Shaping a minibinder against a BLUF blue-light sensor

The starting design is an 84-residue helical minibinder that rests on its target through its second helix, its third helix and the loop between them. The target is a BLUF protein (sensors of blue-light using FAD) from Alcaligenaceae, or possibly one domain of it. Every structure and binding effect described here is computed rather than measured.

Target sequence: MQDPFGDPLPASAANKNYLMLVSVSKDNAKAIQNVLTNLKETVDKNAWPLWVDSKGLGVFIKTDLVAGEIRHAAFQGVAGDFTDIKDALVVEVGPDWYASDDSPMKNWLTAHVGAPSVPPLDSRLKRRKGGPKRA

Starting design: MSEEEIIEKAVDAAVKRQKKILKELYPDVEVTEEELRKAAREDALEDQLEQMKNNGIPLSLLPITMKNNALLIVIKVLENVAKR

Structure prediction before any mutation:
């Protein structure tokens, strides 16, 4: 139902786009699979794994949850191997991104975030490479 | 390239990566190439295609995506072997 006085009432929280990275200190393919399963079951059924190997997982996520909720959900019930987590990161993906032309990452980011940031014709790199910096 | 050609290329890429993973992590497990191909085609392909569609990933990238997720296929292969 619309607010009769102006603005539409917001739905629940808007979806945001995230990159999640997980690494472990020793091979544990089952724990990595369980993390991905948790993400797909409770966070984003379309969670998109960029790579999956026995020491880690990279995944794109679209969800209305905040980063801490994603982290919590991912590791819910993952037995025995939390002490082996080397690193876990969840960051929101902003509009300023770039990915290789032949990568599924570019396709996902284009579909969910928007066009990549390509170097402009008057690139700031020319000034940084070609001459002394000015204060 | 036709859809069937893309799928065959993707299964080939997945099987190659599955063999590498098995050699490095599960060297005592004996599996045939036929079992690896079957898992890629029957246990992984449909889900992979649906996820790619839902995420805006074109079919032409299936060989890359199947290869990148081959560990998930190997886990299924190991489950199937345990049932033999």
């Amino acid at each position: 139902m619309q607010d009769p006085f102006g603005d539409p009432l917001p739905a629940s929280a808007a979806n945001k786009n995230y990159l999640m990275l997980v690494s472990v200190s020793k091979d544990n393919a089952k724990a990595i699979q369980n993390v991905l399963t948790n993400l797909k079951e409770t966070v984003d059924k379309n969670a998109w794994p960029l790579w999956v190997d026995s020491k880690g997982l990279g995944v794109f996520i679209k969800t209305d949850l905040v980063a801490g909720e994603i982290r919590h959900a991912a590791f819910q019930g993952v037995a025995g191997d939390f002490t082996d987590i080397k690193d876990a990161l969840v960051v929101e993906v902003g509009p300023d991104w770039y990915a290789s032309d032949d990568s599924p990452m570019k396709n996902w980011l284009t579909a969910h975030v928007g066009a990549p940031s390509v170097p402009p014709l008057d690139s700031r790199l020319k000034r940084r490479k070609g001459g002394p910096k000015r204060a | 390239m036709s859809e069937e050609e893309i799928i065959e290329k993707a299964v080939d890429a997945a099987v190659k990566r599955q063999k590498k993973i098995l050699k490095e992590l599960y060297p005592d497990v004996e599996v045939t190439e036929e079992e690896l191909r079957k898992a890629a085609r029957e246990d992984a392909l449909e889900d992979q295609l649906e996820q790619m569609k839902n995420n805006g990933i074109p079919l032409s990238l299936l060989p890359i995506t199947m290869k990148n997720n081959a560990l998930l296929i190997v886990i299924k292969v190991l489950e199937n072997v345990a049932k033999r």

The binder's second helix and loop gather around target W48, with binder N55 hydrogen bonding to target W108 and the backbone of target N46. The third helix runs past target P104, along the strand holding target V52, and on to a target helix bearing A29, Q33 and L36. Each step makes substitutions in the best design so far, called the reference, and is judged against it.

1. Say we engineer I75V into the binder. Gain, loss, or no real change in predicted binding? No real change. On the third helix, I75 lies against target A29 and Q33, and valine, one carbon smaller, still reaches both. Elsewhere, binder L25 picks up target S54, while binder I57 lets go of target N107 and W108. The starting design remains the reference.

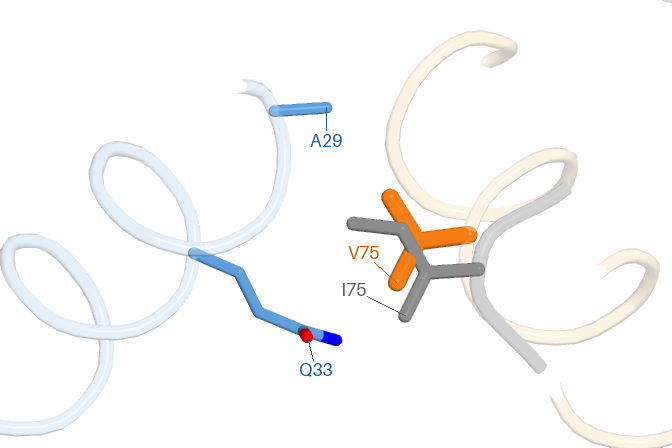
I75V beside target A29 and Q33, with the old side chain in gray, the new one in orange and target residues in blue. In every panel, a dashed line is a polar contact in that particular model; the discussion ignores those that don't recur across predictions.

2. Claim: the P58Y variant and the reference are predicted to bind about equally. True or false? False; the variant is predicted to bind far worse. The binder's loop residue P58 touches target N107, and with tyrosine there the binder cannot be placed reliably. Proline restricts the backbone, so a large, less constrained replacement may unsettle the turn between the helices.

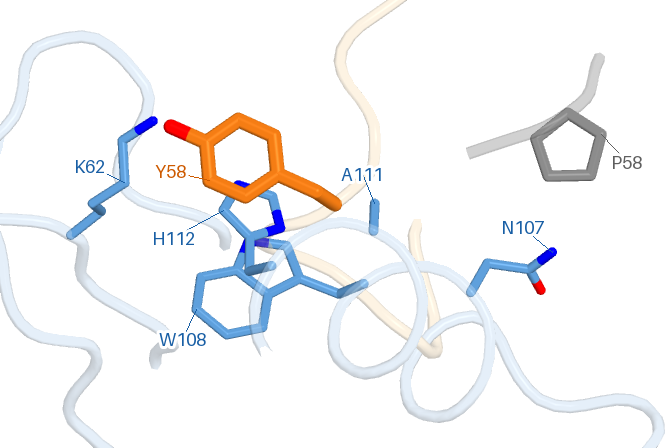
P58Y laid onto the reference pose, with target K62, N107, W108, A111 and H112.

3. Is N54Q together with P58L likely to harm binding? Yes, the predicted harm is large. Binder N54, on the second helix, hydrogen bonds to target N46, while binder P58 meets target N107. The variant has no dependable bound arrangement. Losing proline could be enough, given step 2, but the longer amide at position 54 may contribute too.

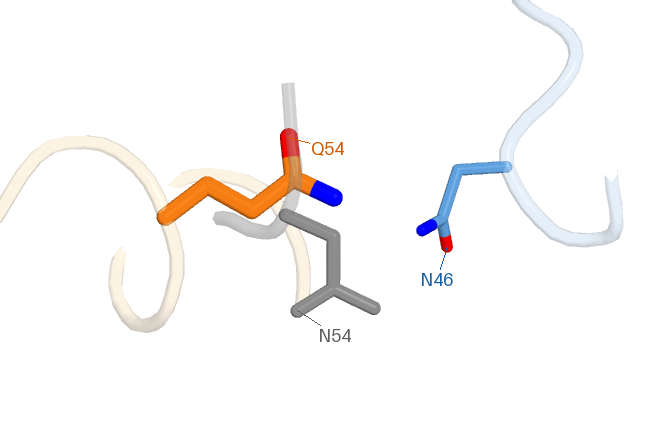
N54Q superimposed on the reference pose, next to target N46.

4. Suppose the binder carries I75R. Does predicted binding rise, fall or hold? It falls sharply. Isoleucine offers target A29 and Q33 a compact nonpolar surface, whereas arginine is long, charged and costly to remove from water. That mismatch is a plausible cause, although the variant's position is too uncertain to show new contacts.

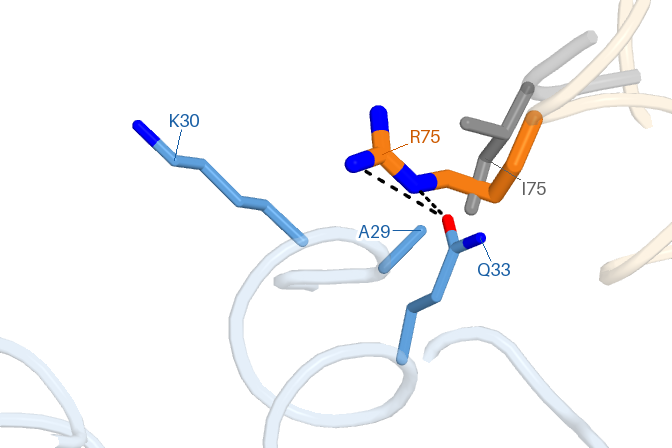
I75R with target A29, K30 and Q33.

5. True or false: a variant with Q48L and N68Q should bind about as well as the reference? False; it is predicted to bind much worse, and no clear docking emerges. Binder Q48, on the second helix, only grazes target W48. Binder N68, on the third, makes a backbone-to-backbone hydrogen bond with target V52. Such a close approach may leave little room for a longer side chain, but neither substitution is tested alone.

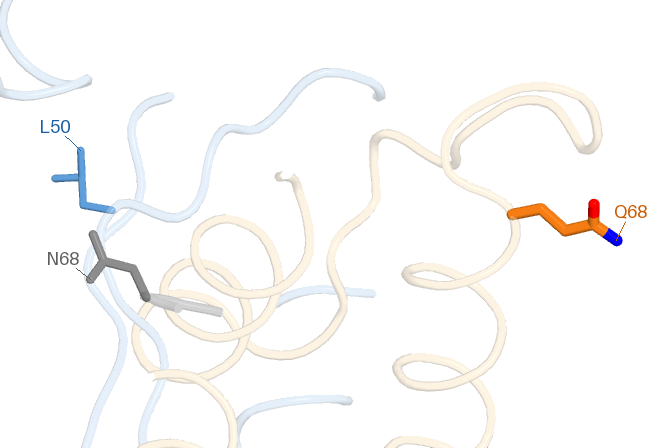
N68Q placed on the reference pose, beside target L50.

6. Is M52R expected to hurt binding? Yes, badly. M52, on the binder's second helix, leans on the ring system of target W48, and the arginine variant finds no convincing fit. Arginine can stack on tryptophan in other settings, but this spot seems to prefer methionine's pliable, uncharged chain.

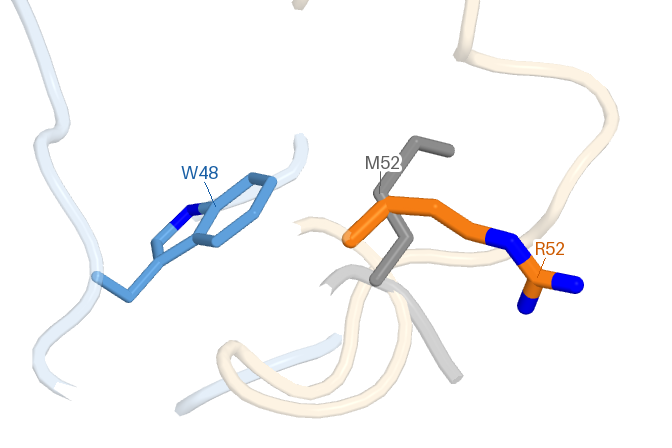
M52R overlaid on the reference pose, with target W48.

7. Say we introduce N69M. Is the prediction a gain, a loss or no real change? A large loss. N69 sits on the binder's third helix against target P49, and with methionine the binding geometry becomes uncertain. One reading is that this site beside a target strand needs a polar group, which methionine lacks.

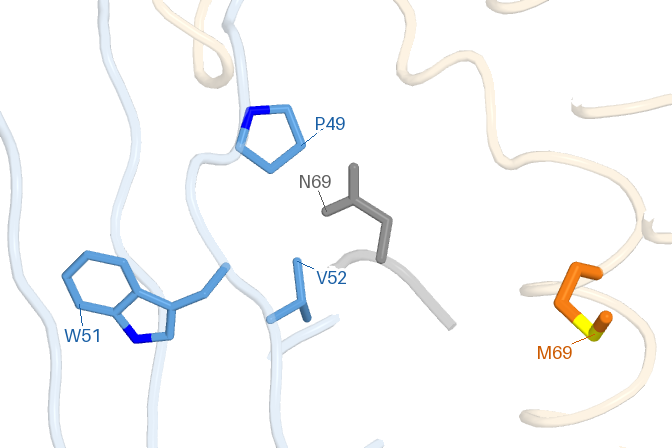
N69M set onto the reference pose, near target P49, W51 and V52.

8. Claim: combining N54Q and L72D leaves predicted binding about the same. True or false? False; it is far weaker, with no trustworthy placement. In the reference, binder N54 bonds to target N46, and L72 on the third helix nestles among target Q33, L36 and V52. Burying aspartate's charge in that largely greasy patch is probably costly, though N54Q may share the blame.

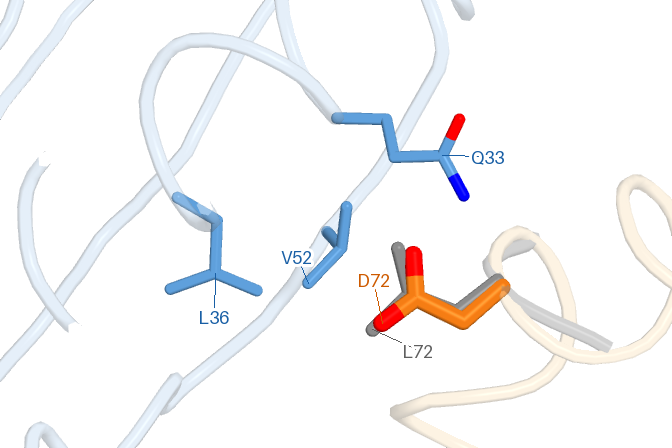
L72D laid onto the reference pose, among target Q33, L36 and V52.

9. Is L71F likely to be harmful to binding? Yes, it is predicted to be. From the binder's third helix, L71 fits against target A29, V52, D53 and S54. Phenylalanine keeps the hydrophobic character, yet its contacts cannot be assigned with confidence. Shape may be the issue, with a broad, rigid ring in a space suited to leucine.

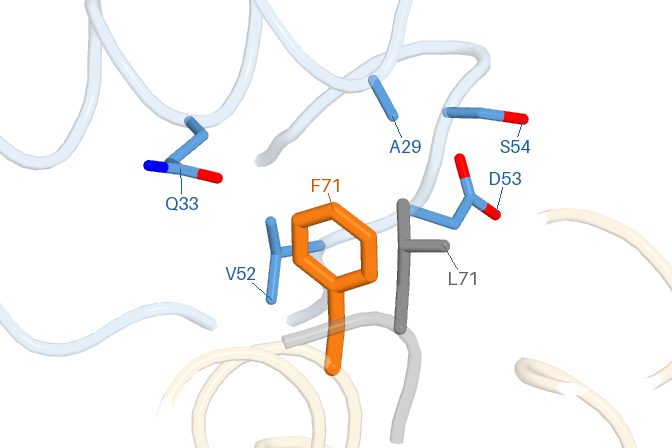
L71F with target A29, Q33, V52, D53 and S54.

10. Suppose we make both N54H and I64S. Gain, loss, or no real change in computed binding? A loss, and the way the binder sits is left unresolved. Histidine may not reproduce binder N54's hydrogen bond to target N46. Serine, on the third helix, removes most of the nonpolar surface that binder I64 lays on target P104. Either or both could matter.

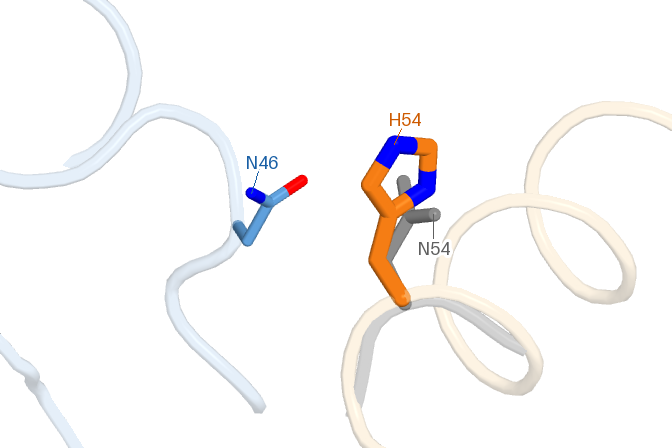
N54H beside target N46.

11. Claim: the I57L variant matches the reference in predicted binding. True or false? False; it comes out worse. In the binder's loop, I57 touches target W48, P104, N107 and W108. Leucine keeps all but P104, while binder L61 gains a contact with target N107. Since leucine and isoleucine are the same size, the position of the branch appears to matter.

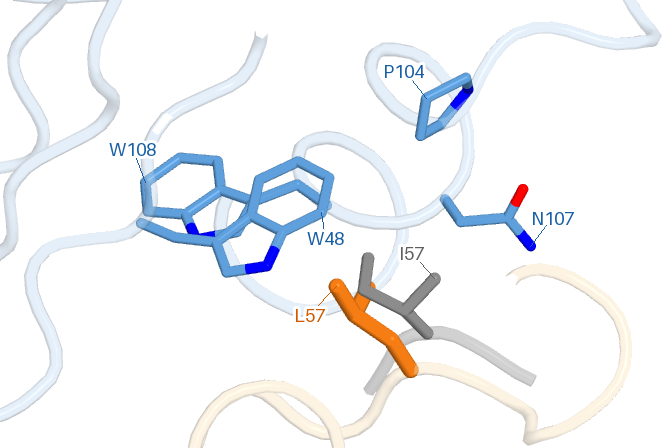
I57L among target W48, P104, N107 and W108.

12. Should we expect N55Q to damage binding? Yes, the predicted damage is severe. At the end of the binder's second helix, N55 tucks against target W48, W108 and H112 while hydrogen bonding to W108 and the N46 backbone. Glutamine carries the same amide one carbon farther out, which probably spoils that geometry, and no reliable complex results. The reference is still the starting design.

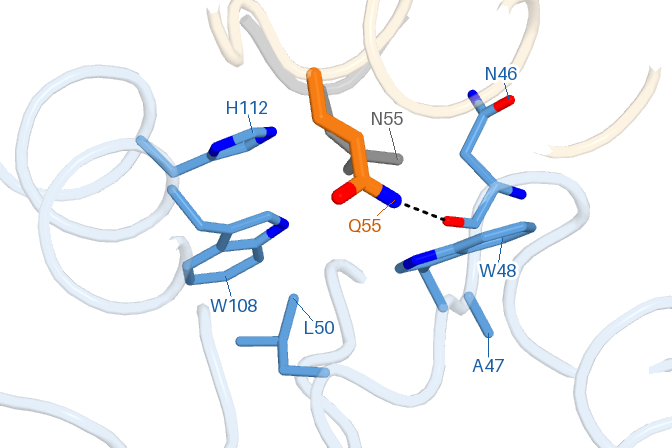
N55Q with target N46, A47, W48, L50, W108 and H112.

13. Say we engineer I75L into the binder. Gain, loss, or no real change in predicted binding? A gain. Leucine meets the same target residues, A29 and Q33, while binder I57 slips off target N107 and W108 and binder N69 eases away from target P49. These contacts do not explain the improvement, though leucine's greater liking for helices might. The I75L variant becomes the reference.

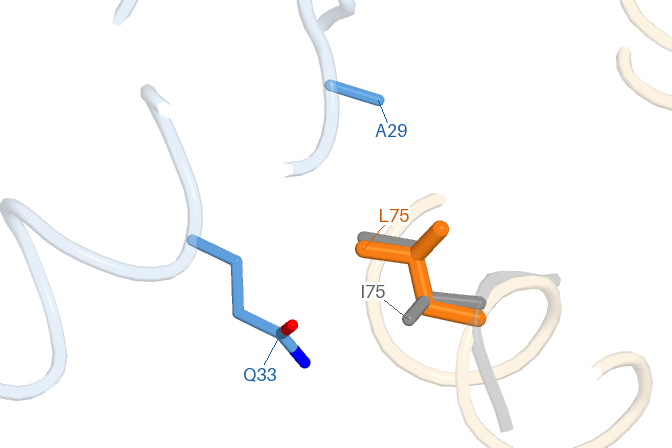
I75L next to target A29 and Q33.

14. True or false: with L61Y and N69R, predicted binding stays about level? False; it weakens. On the binder's third helix, Y61 keeps leucine's contact with target P104 and adds D102 and S103. Where binder N69 only brushes target P49 and V52, R69 rests on target W48 and P49 and hydrogen bonds to the P49 backbone. Binder I57 also regains target W108. However, binder I64 and T65 both lose target P104, which may outweigh the additions.

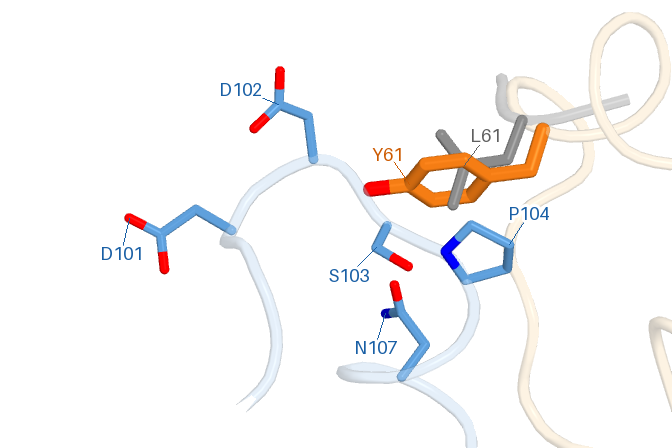
L61Y with target D101, D102, S103, P104 and N107.

15. Is I57Y with P58N likely to be harmful? Yes, predicted binding drops steeply. In the binder's loop, Y57 keeps target W48, gives up P104 and spreads over N107, W108, A111 and H112, hydrogen bonding to W108 and H112. Binder N58 trades proline's packing on target N107 for a hydrogen bond from its own backbone. Binder Q51 and N69 gain bonds to the target backbone at N46 and P49, respectively, but binder N54 and N55 lose theirs to N46. That disruption, or the missing proline, may cost more than the new contacts repay.

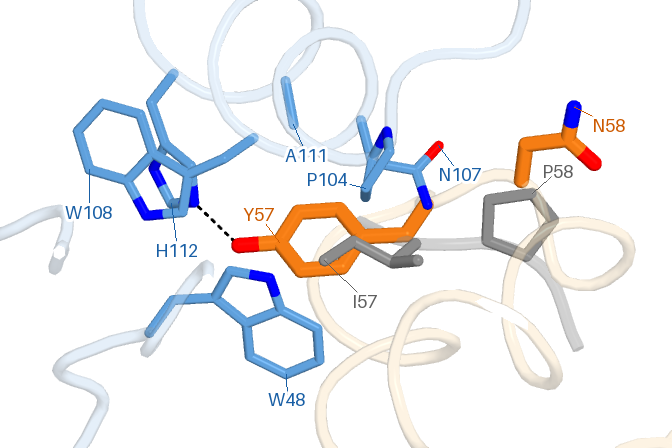
I57Y and P58N with target W48, P104, N107, W108, A111 and H112.

16. Suppose we put Q48D into the second helix. Does modelled binding rise, fall or hold? It falls. Binder Q48 only skims target W48, and the shorter aspartate has no lasting contact with the target. Binder I57 recovers target N107 and W108, while binder T65 loses target P104. The contacts offer no clear cause; the added charge or aspartate's poor fit to helices could be responsible.

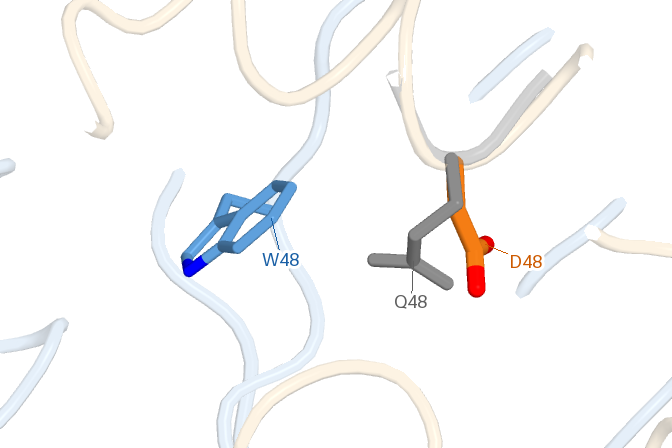
Q48D near target W48.

17. Claim: the L25N variant and the reference are expected to bind about equally. True or false? False; the variant is predicted to bind far worse. L25, on the binder's first helix, lightly touches target D27 and S54, and asparagine keeps only a faint contact with D27. So small a change hardly explains the result. Leucine may instead help hold the binder's own helices together.

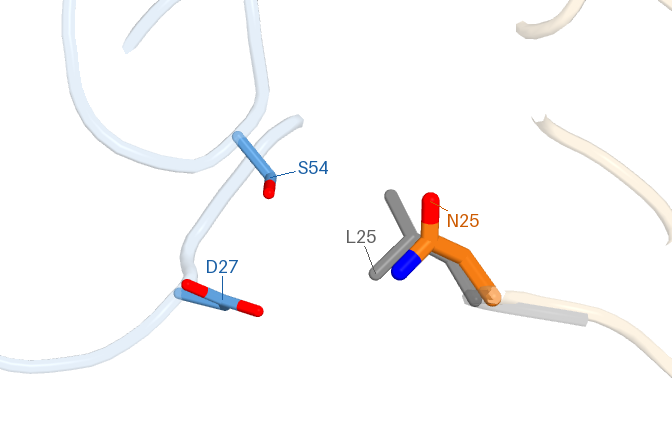
L25N with target D27 and S54.

18. Is Q48M together with N69Q likely to harm binding? No, it is predicted to help. Binder Q69 turns a glancing contact into packing on target P49 and a hydrogen bond to its backbone, while binder M48 loses glutamine's light touch on target W48. Binder I57 regains target N107 and W108, and binder T65 leaves target P104, shifts also seen with the loss in step 16. The new hydrogen bond is a tempting explanation, but it appears in the poorer variants of steps 14 and 15 too, and M48 could act indirectly. Both substitutions join I75L in the reference.

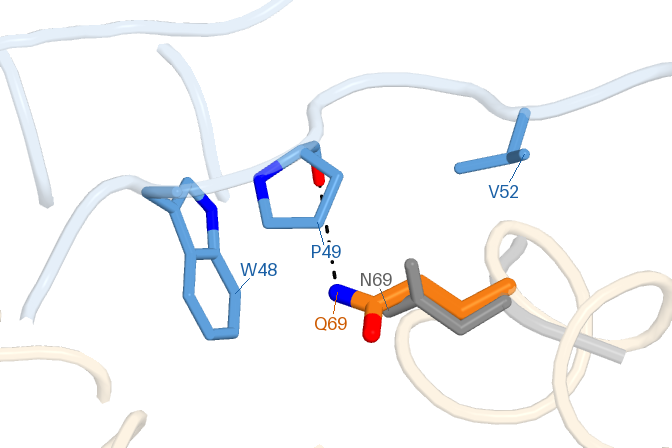
N69Q beside target W48, P49 and V52.

19. Say we introduce L61M. Gain, loss, or no real change in predicted binding? A gain. Near the start of the binder's third helix, leucine rests on target P104, whereas methionine lies along target D102 and S103. Binder Q51 loses its hydrogen bond to target K40. Tyrosine also reaches this target loop in step 14, alongside N69R, but slender methionine may follow it more easily, leaving binder I64 on target P104. L61M is carried forward.

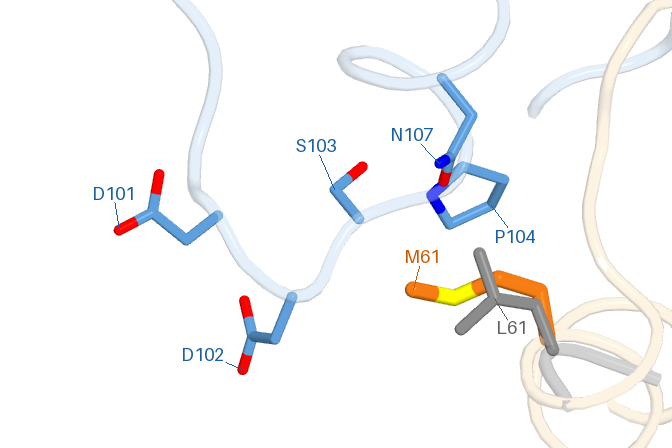
L61M with target D101, D102, S103, P104 and N107.

The best design overall carries Q48M, L61M, N69Q and I75L. It is predicted to bind far better than the starting design, and its interface is modelled with confidence.

Final design: MSEEEIIEKAVDAAVKRQKKILKELYPDVEVTEEELRKAAREDALEDMLEQMKNNGIPLSMLPITMKNQALLIVLKVLENVAKR

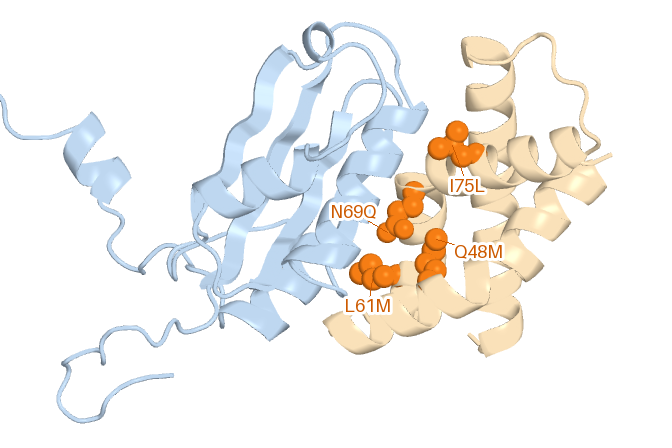
The whole final complex, with the target in pale blue, the binder in pale orange and the side chains of Q48M, L61M, N69Q and I75L as orange spheres.

So what does this target want from a binder? Around target W48 and W108, the predictions favor close packing with precisely placed polar groups. That means methionine at binder position 52, the short amide of asparagine at 55, and isoleucine and proline at 57 and 58 in the loop. Binder Q51 and T65 add cover for target W48. Binder N54 bonds to target N46, binder I64 covers target P104, and binder N68 bonds to the target backbone at L50 and V52. Those three look worth keeping, though they are only ever changed in pairs with other positions.

Along the binder's third helix, the predictions favor leucines at 71, 72 and 75 against the patch around target A29, Q33, L36 and V52, and a flexible methionine at 61 beside target D102 and S103. They also favor glutamine at binder 69, reaching the backbone of target P49, in combination with methionine at binder 48. Leucine at binder 25 seems to matter despite its modest contact.

The predictions disfavor charge at the binder's nonpolar packing sites, aromatic rings in its loop or at position 71, a longer amide at 55 and methionine at 69. Extra contacts are no guarantee of better predicted binding, and the substitutions that fare best here are uncharged ones that change a side chain's shape or reach only a little.